Engineer: An arginine stands out on one helix of this site, a positive charge with two acidic residues close by. The target is a NADAR domain-containing protein from Marasmiineae, and the design is a 77-residue minibinder.

Target sequence: MLWGRAAVTPASARGPILFYDRNEPYYGFTNFSAHPVRYNGKEYPTSEHLFQAMKFLDTRPDIAEKIRTTSRSPRDAFELAHVYKAHEHPAWLKMNIEKMEIVVWHKFTQHESLKRELLGTGDAELIEDSAADAFWGIGADGQGRNELGKALERLRSKLRGGK

Starting binder sequence: QIEALIAALAAGGQSQEEFEKLKKEYEEIMDEHDFDPDDEDADYSDDSITPEERELLQLRAIMLAAEKDIEEEAAAQ

This is the structural model for those sequences.
């Protein structure tokens, strides 16, 4: 069947939704978007600040606080966490997906417009279109794990039906 | 060297005089590379930066943290 100009594409038949670029739709699905997130009584300027701080909260809360308060820039939070990589929780790689799910839960439940936008994606595949990141995004060759996109799909299902 | 400066700032414990010396070195490095980490129009997403630019952004991040530590130390006195 050919899709004509007059045809309406059903929401459930949407192609993948790619997100990454700050000048394009769905940038709010990235951790770099300017959406503050409160967690355990503290405000983080972006979900990137929160995610990176989580690497340290249990064992080096002083470093977690430096990340939270470094600046409003998620790039600064990201790079500061990487300077302190030797001090991150020793089991971090076993926890990273679980922590990302916590981060996006708080972000999307605290920003109603983001929640509505996520639910409005229906059943579309959500893809972080990052060439540089093959774990959270799809990587340069499109073969990355897309774990952020998958976390958002799980969040979408949970918010819709309490799964 | 950029790596050595990152390590010095990350170790902490600088006096204000020692910090100002490191800050001058930081400013010289940024000027040498013609790099402005505060450019509001720059896209510093991972896909948009070179490895060299990322190292400079890492240096900037630790510099901001060290500056904050010195400011807090001064305010506590």

How do they meet?

Analyst: All structures and binding effects here are predicted, and none of these binders has been made or tested. That arginine is the target's R75. Binder helix 4 lies along the same target helix, against D76, E79, L80 and V83. Binder helix 3 and the acidic loop after it reach the target's Y20, R22, R75 and S130 to A132.

Engineer: With the start as our working design, what do A10→E and Q58→R do?

Analyst: Predicted affinity decreases sharply. Binder A10, in helix 1, originally grazes target V83 and Y84, while Q58, in helix 4, rests against target E79 and V83. The variant cannot be placed reliably. Long charged side chains may suit this partly hydrophobic patch poorly, but neither substitution is isolated.

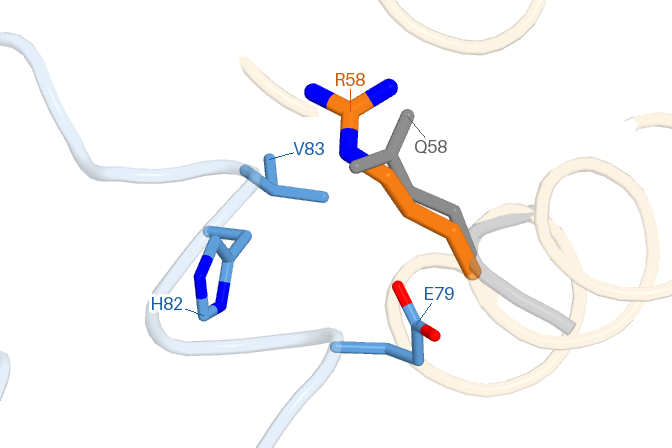
Q58→R overlaid on the earlier pose near target E79, H82 and V83, with the old side chain gray, the new one orange and target residues blue. Throughout, dashed lines are the polar contacts of just the one model drawn; the discussion ignores those that don't recur across predictions.

Engineer: What about D46→T with R54→K?

Analyst: That variant is a poorer predicted binder. In the binder's loop, D46 forms a salt bridge with target R75, whereas threonine lies against target A132. In helix 4, R54 contacts target F78 and pairs with E79, which lysine only brushes. Binder D47 also loses hydrogen bonds to target Y20 and S130. The missing salt bridges plausibly matter, though the two effects cannot be separated.

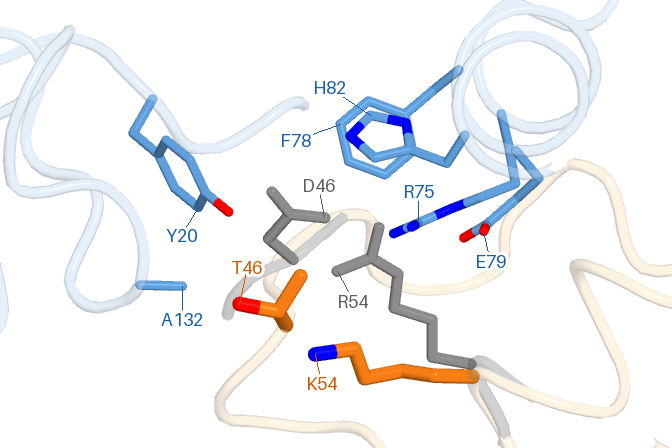
R54→K and D46→T among target Y20, R75, F78, E79 and A132.

Engineer: And R54→L alone?

Analyst: It is expected to reduce affinity. Leucine removes a positive charge near target R75, but gives up the salt bridge to E79 and the contact with F78. Helix 4 gains some packing elsewhere, while binder A42 and D47 lose backbone hydrogen bonds to target R22 and Y20. Arginine's interactions seem to outweigh any repulsion.

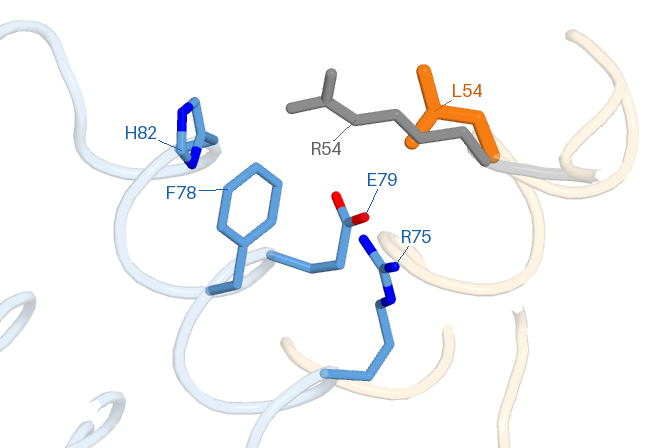
R54→L beside target R75, F78, E79 and H82.

Engineer: How do R60→H and K68→R fare, both in helix 4?

Analyst: They are predicted to impair binding severely. Binder R60 makes a salt bridge with target D76, and K68 only skims target T69. No dependable arrangement emerges for the variant. Histidine is shorter and mostly neutral, so a lost charge pair is a reasonable guess, though the other substitution may contribute.

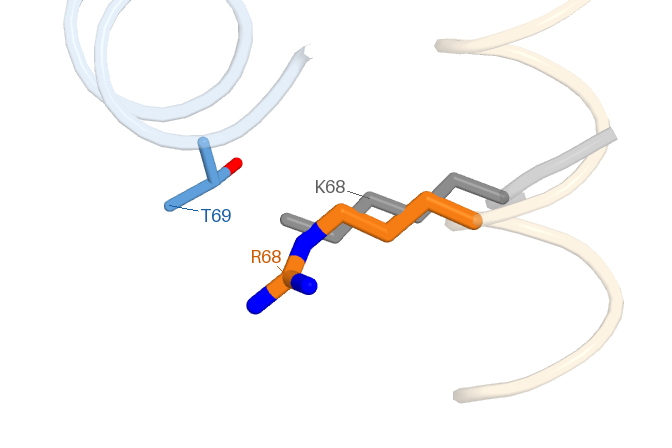
K68→R next to target T69.

Engineer: This trial pairs D47→V with A61→N. What happens?

Analyst: The result is expected to be a much weaker binder. Binder D47 nestles against the target's loops, hydrogen bonding to Y20, S130 and the backbone of A131 and A132. Binder A61, in helix 4, sits among target D76, E79 and L80. The variant's placement is too uncertain to read. Valine's side chain cannot hydrogen bond and asparagine may crowd a tight spot, so either could be responsible.

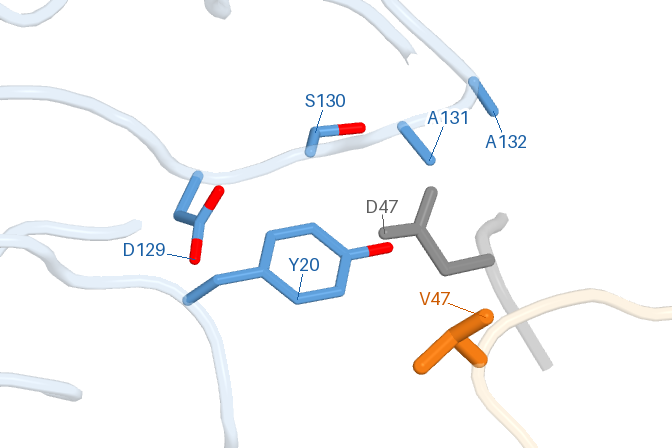
D47→V overlaid on the earlier pose, with target Y20 and D129 to A132.

Engineer: What does L64→M do?

Analyst: Predicted affinity is essentially unchanged. This helix 4 side chain moves from target D76 to S71. Binder Q58 gains a hydrogen bond to target E79, and binder I62 a contact with target L80. These bring no evident advantage, and the working design keeps leucine.

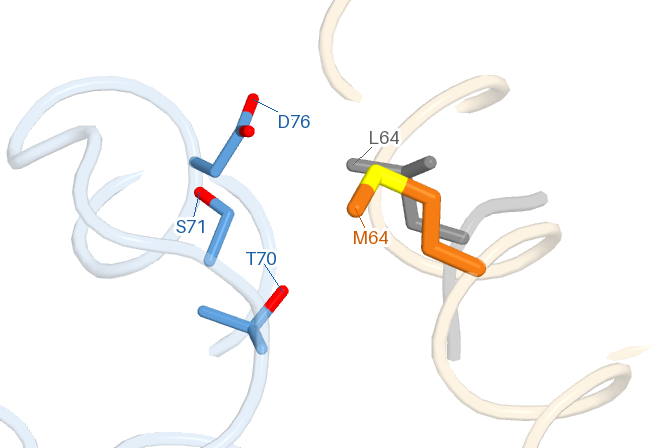
L64→M near target T70, S71 and D76.

Engineer: And R54→N?

Analyst: It is expected to reduce affinity greatly. There is no trustworthy model of the new complex, but asparagine is short and neutral, and cannot replace arginine's salt bridge to target E79. Together with the leucine and lysine variants, this suggests that the position needs arginine's reach and broad charged tip.

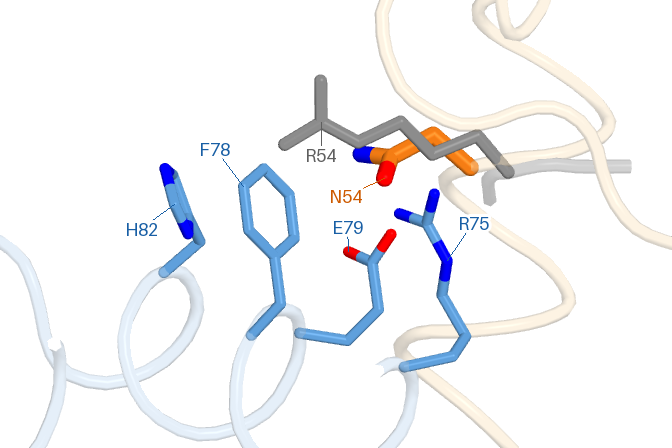
R54→N overlaid on the earlier pose, beside target R75, F78, E79 and H82.

Engineer: What comes of Y44→E with D69→W?

Analyst: Predicted binding stays about level, so neither is kept. In binder helix 3, E44 retains the backbone hydrogen bond to target R75 and adds a salt bridge to target R22. In helix 4, tryptophan gives up D69's salt bridge and hardly reaches target K66. One charge pair may offset the other, although several other contacts shift too.

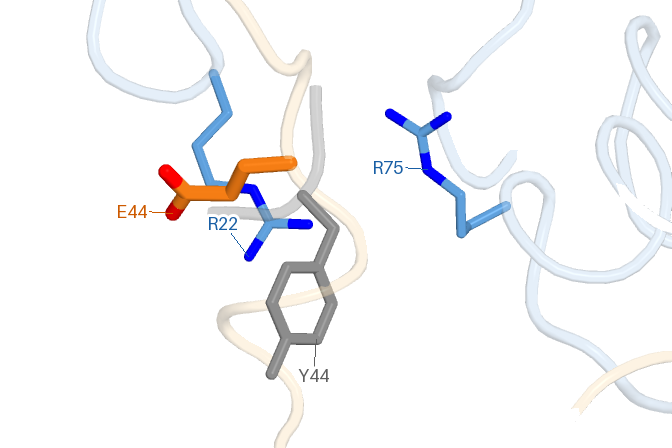
Y44→E with target R22 and R75.

Engineer: What about D41→A, in helix 3?

Analyst: No real change in affinity is expected. The aspartate has only a glancing contact with target R22. Alanine makes a backbone hydrogen bond to it, a kind of bond that needs no particular side chain. The working design keeps D41.

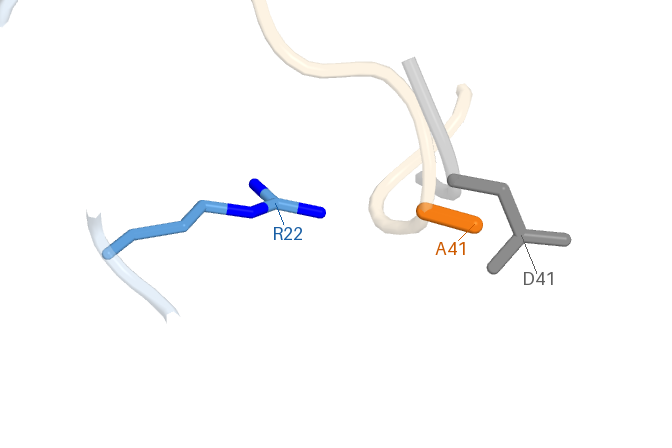
D41→A beside target R22.

Engineer: How about I6→V together with I62→Q?

Analyst: That is a far poorer predicted binder. Binder I6, from helix 1, and I62, from helix 4, both lean on target V83, and I62 also meets target Y84. The variant finds no convincing fit. Trimming one side chain and making the other polar probably weakens a hydrophobic cluster, but their shares are unknown.

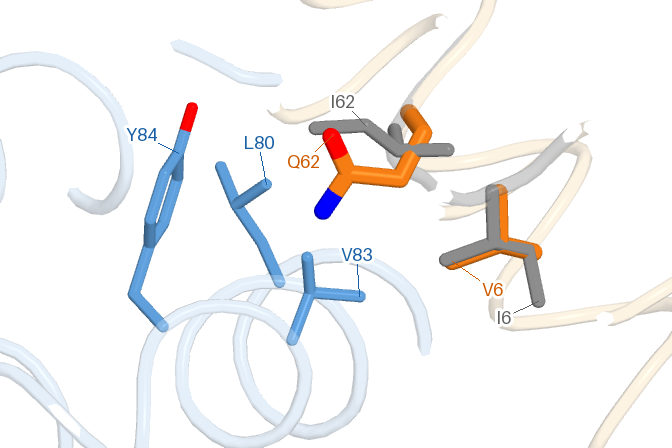
I62→Q and I6→V overlaid on the earlier pose, near target L80, V83 and Y84.

Engineer: And D41→L?

Analyst: Predicted affinity holds roughly steady. Leucine makes no lasting contact with the target, and binder A42 loses its backbone hydrogen bond to target R22. With alanine also neutral, position 41 appears tolerant. The working design is still the starting sequence.

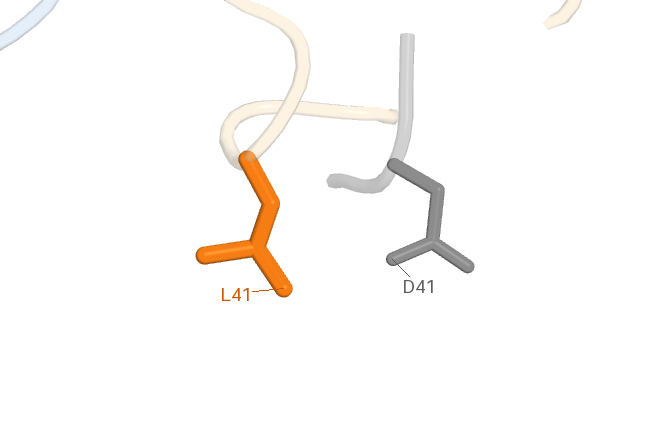
D41→L with the old binder overlaid on the new pose and no target residue near enough to draw.

Engineer: What do D47→E and L57→Y give?

Analyst: A large decrease in predicted affinity. Binder D47 holds the hydrogen bond network around target S130, and L57, in helix 4, lies against target R75. The new contacts cannot be modelled with confidence. Glutamate keeps the charge but may be too long for the network, or tyrosine may be too bulky beside R75.

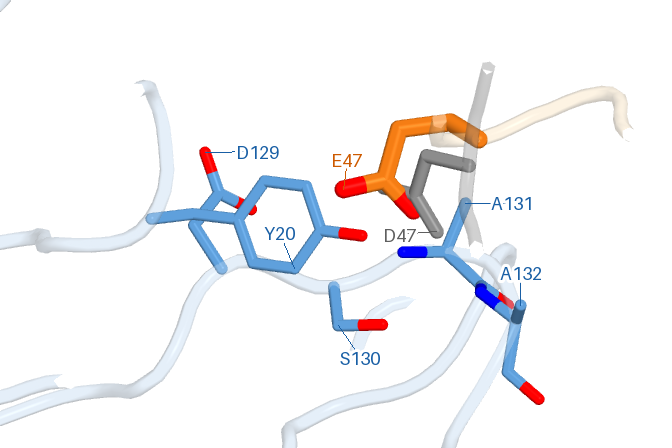
D47→E overlaid on the earlier pose, with target Y20 and D129 to A132.

Engineer: What about I70→K, in helix 4?

Analyst: It is expected to enhance affinity, and it enters the working design. Neither isoleucine nor lysine touches the target consistently. Elsewhere, binder D47 gains a hydrogen bond to target Y20 and binder K68 meets target T70, while binder A42 and D46 lose backbone hydrogen bonds. The effect may be indirect, as the contacts do not clearly explain it.

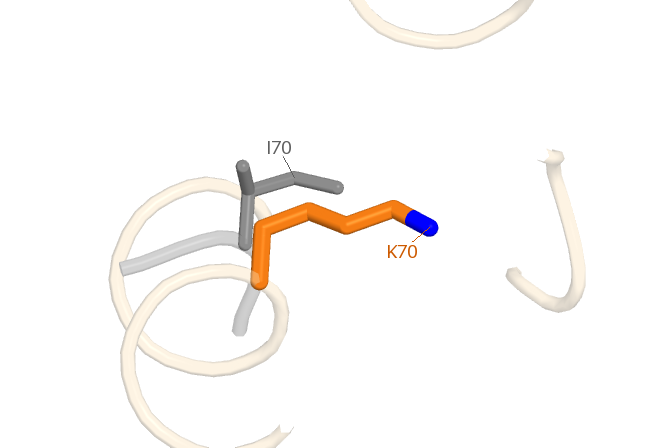
I70→K, with no target residue near enough to draw.

Engineer: On that background, what does S45→D do?

Analyst: It leaves predicted affinity about where it is. Both side chains at this loop position rest on target Y20, and binder D46 regains its backbone hydrogen bond to that tyrosine. The working design stays as it is.

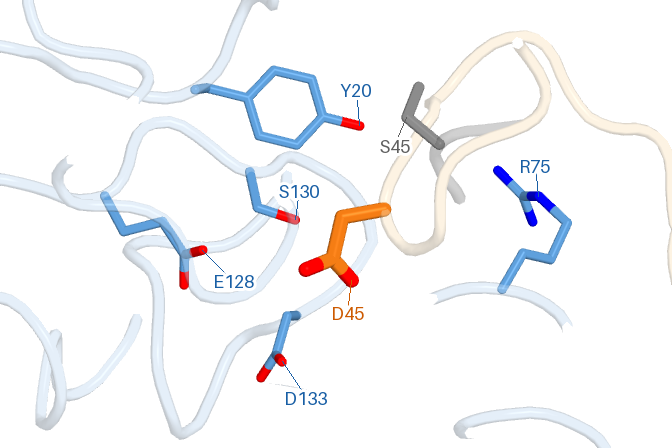
S45→D near target Y20, R75 and S130.

Engineer: And D46→G?

Analyst: This is predicted to impair binding. The salt bridge to target R75 disappears, leaving glycine in faint contact with target Y20 and R75, and binder S45 shifts from target Y20 to F32. The threonine variant loses the same bridge, which points to the charge, though glycine may also loosen the loop.

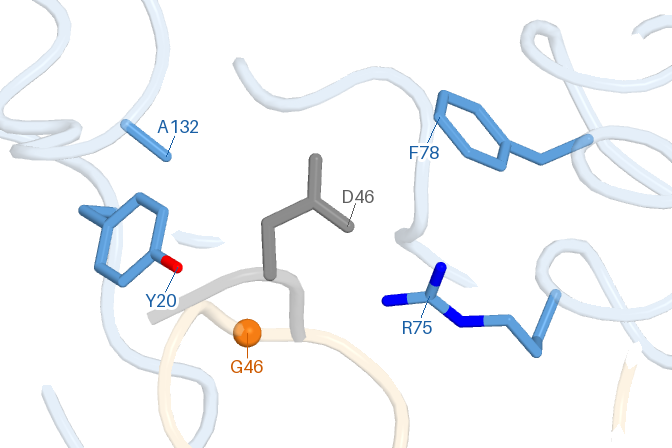
D46→G among target Y20, R75, F78 and A132.

Engineer: What happens with S45→D and I62→V together?

Analyst: Predicted affinity increases, and both join the working design. Binder I62 touches target L80, V83 and Y84, whereas valine keeps only L80. Binder D45 just grazes target Y20 and R75. Binder A10 now settles against target Y84 with a backbone hydrogen bond, and binder D41 pairs with target R22, while binder Y44 loses its backbone bond to target R75. A smaller, still hydrophobic residue at 62 may let helix 1 approach. Since S45→D alone is neutral, the gain seems to need valine, by itself or in combination.

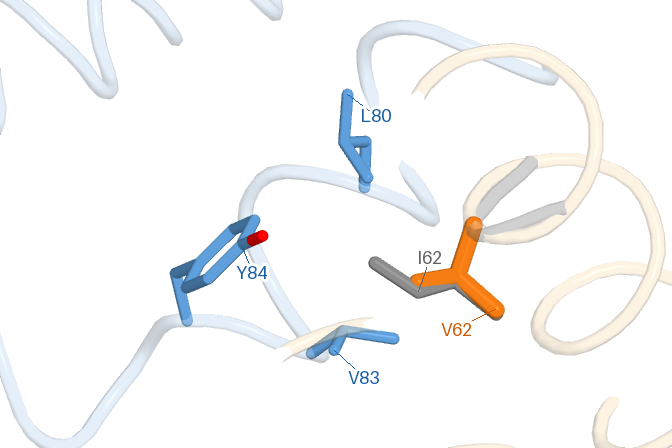
I62→V beside target L80, V83 and Y84.

Engineer: Which design comes out best overall?

Analyst: The one carrying S45→D, I62→V and I70→K. It is expected to be a stronger binder than the start, and its interface is modelled with confidence.

Final sequence: QIEALIAALAAGGQSQEEFEKLKKEYEEIMDEHDFDPDDEDADYDDDSITPEERELLQLRAVMLAAEKDKEEEAAAQ

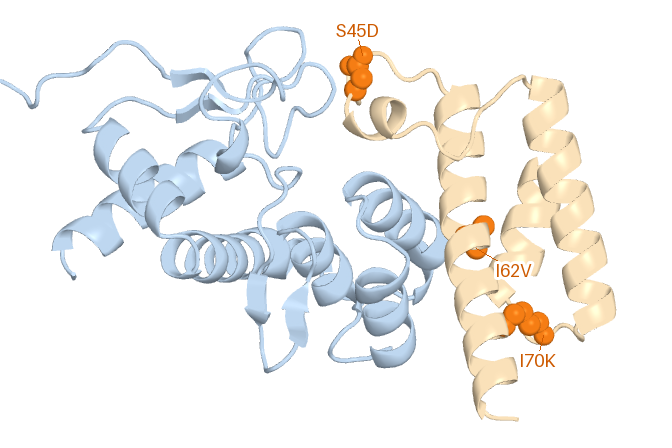
The whole final complex, with the target pale blue, the binder pale orange and the side chains that differ from the start as orange spheres.

Engineer: So what does this target want from a binder?

Analyst: The predictions favor an acidic binder loop, with D46 pairing with target R75 and D47 hydrogen bonding to target Y20 and S130 to A132. On helix 4 they favor arginine at 54 against target E79, and the best design also keeps binder R60 opposite target D76 and binder D69 opposite target K66. Nonpolar binder residues fill out the interface: L57 against target R75, a small A61 and a modest V62 against target L80, and I6 and A10 against target V83 and Y84. Binder positions 41, 45 and 64 tolerate the substitutions tried.

The predictions argue most directly against replacing binder R54 or removing the charge at 46. They also disfavor changing D47 or R60, enlarging 57 or 61, trimming 6, making 62 polar, and putting long charged residues at 10 and 58, although those warnings all rest on paired substitutions.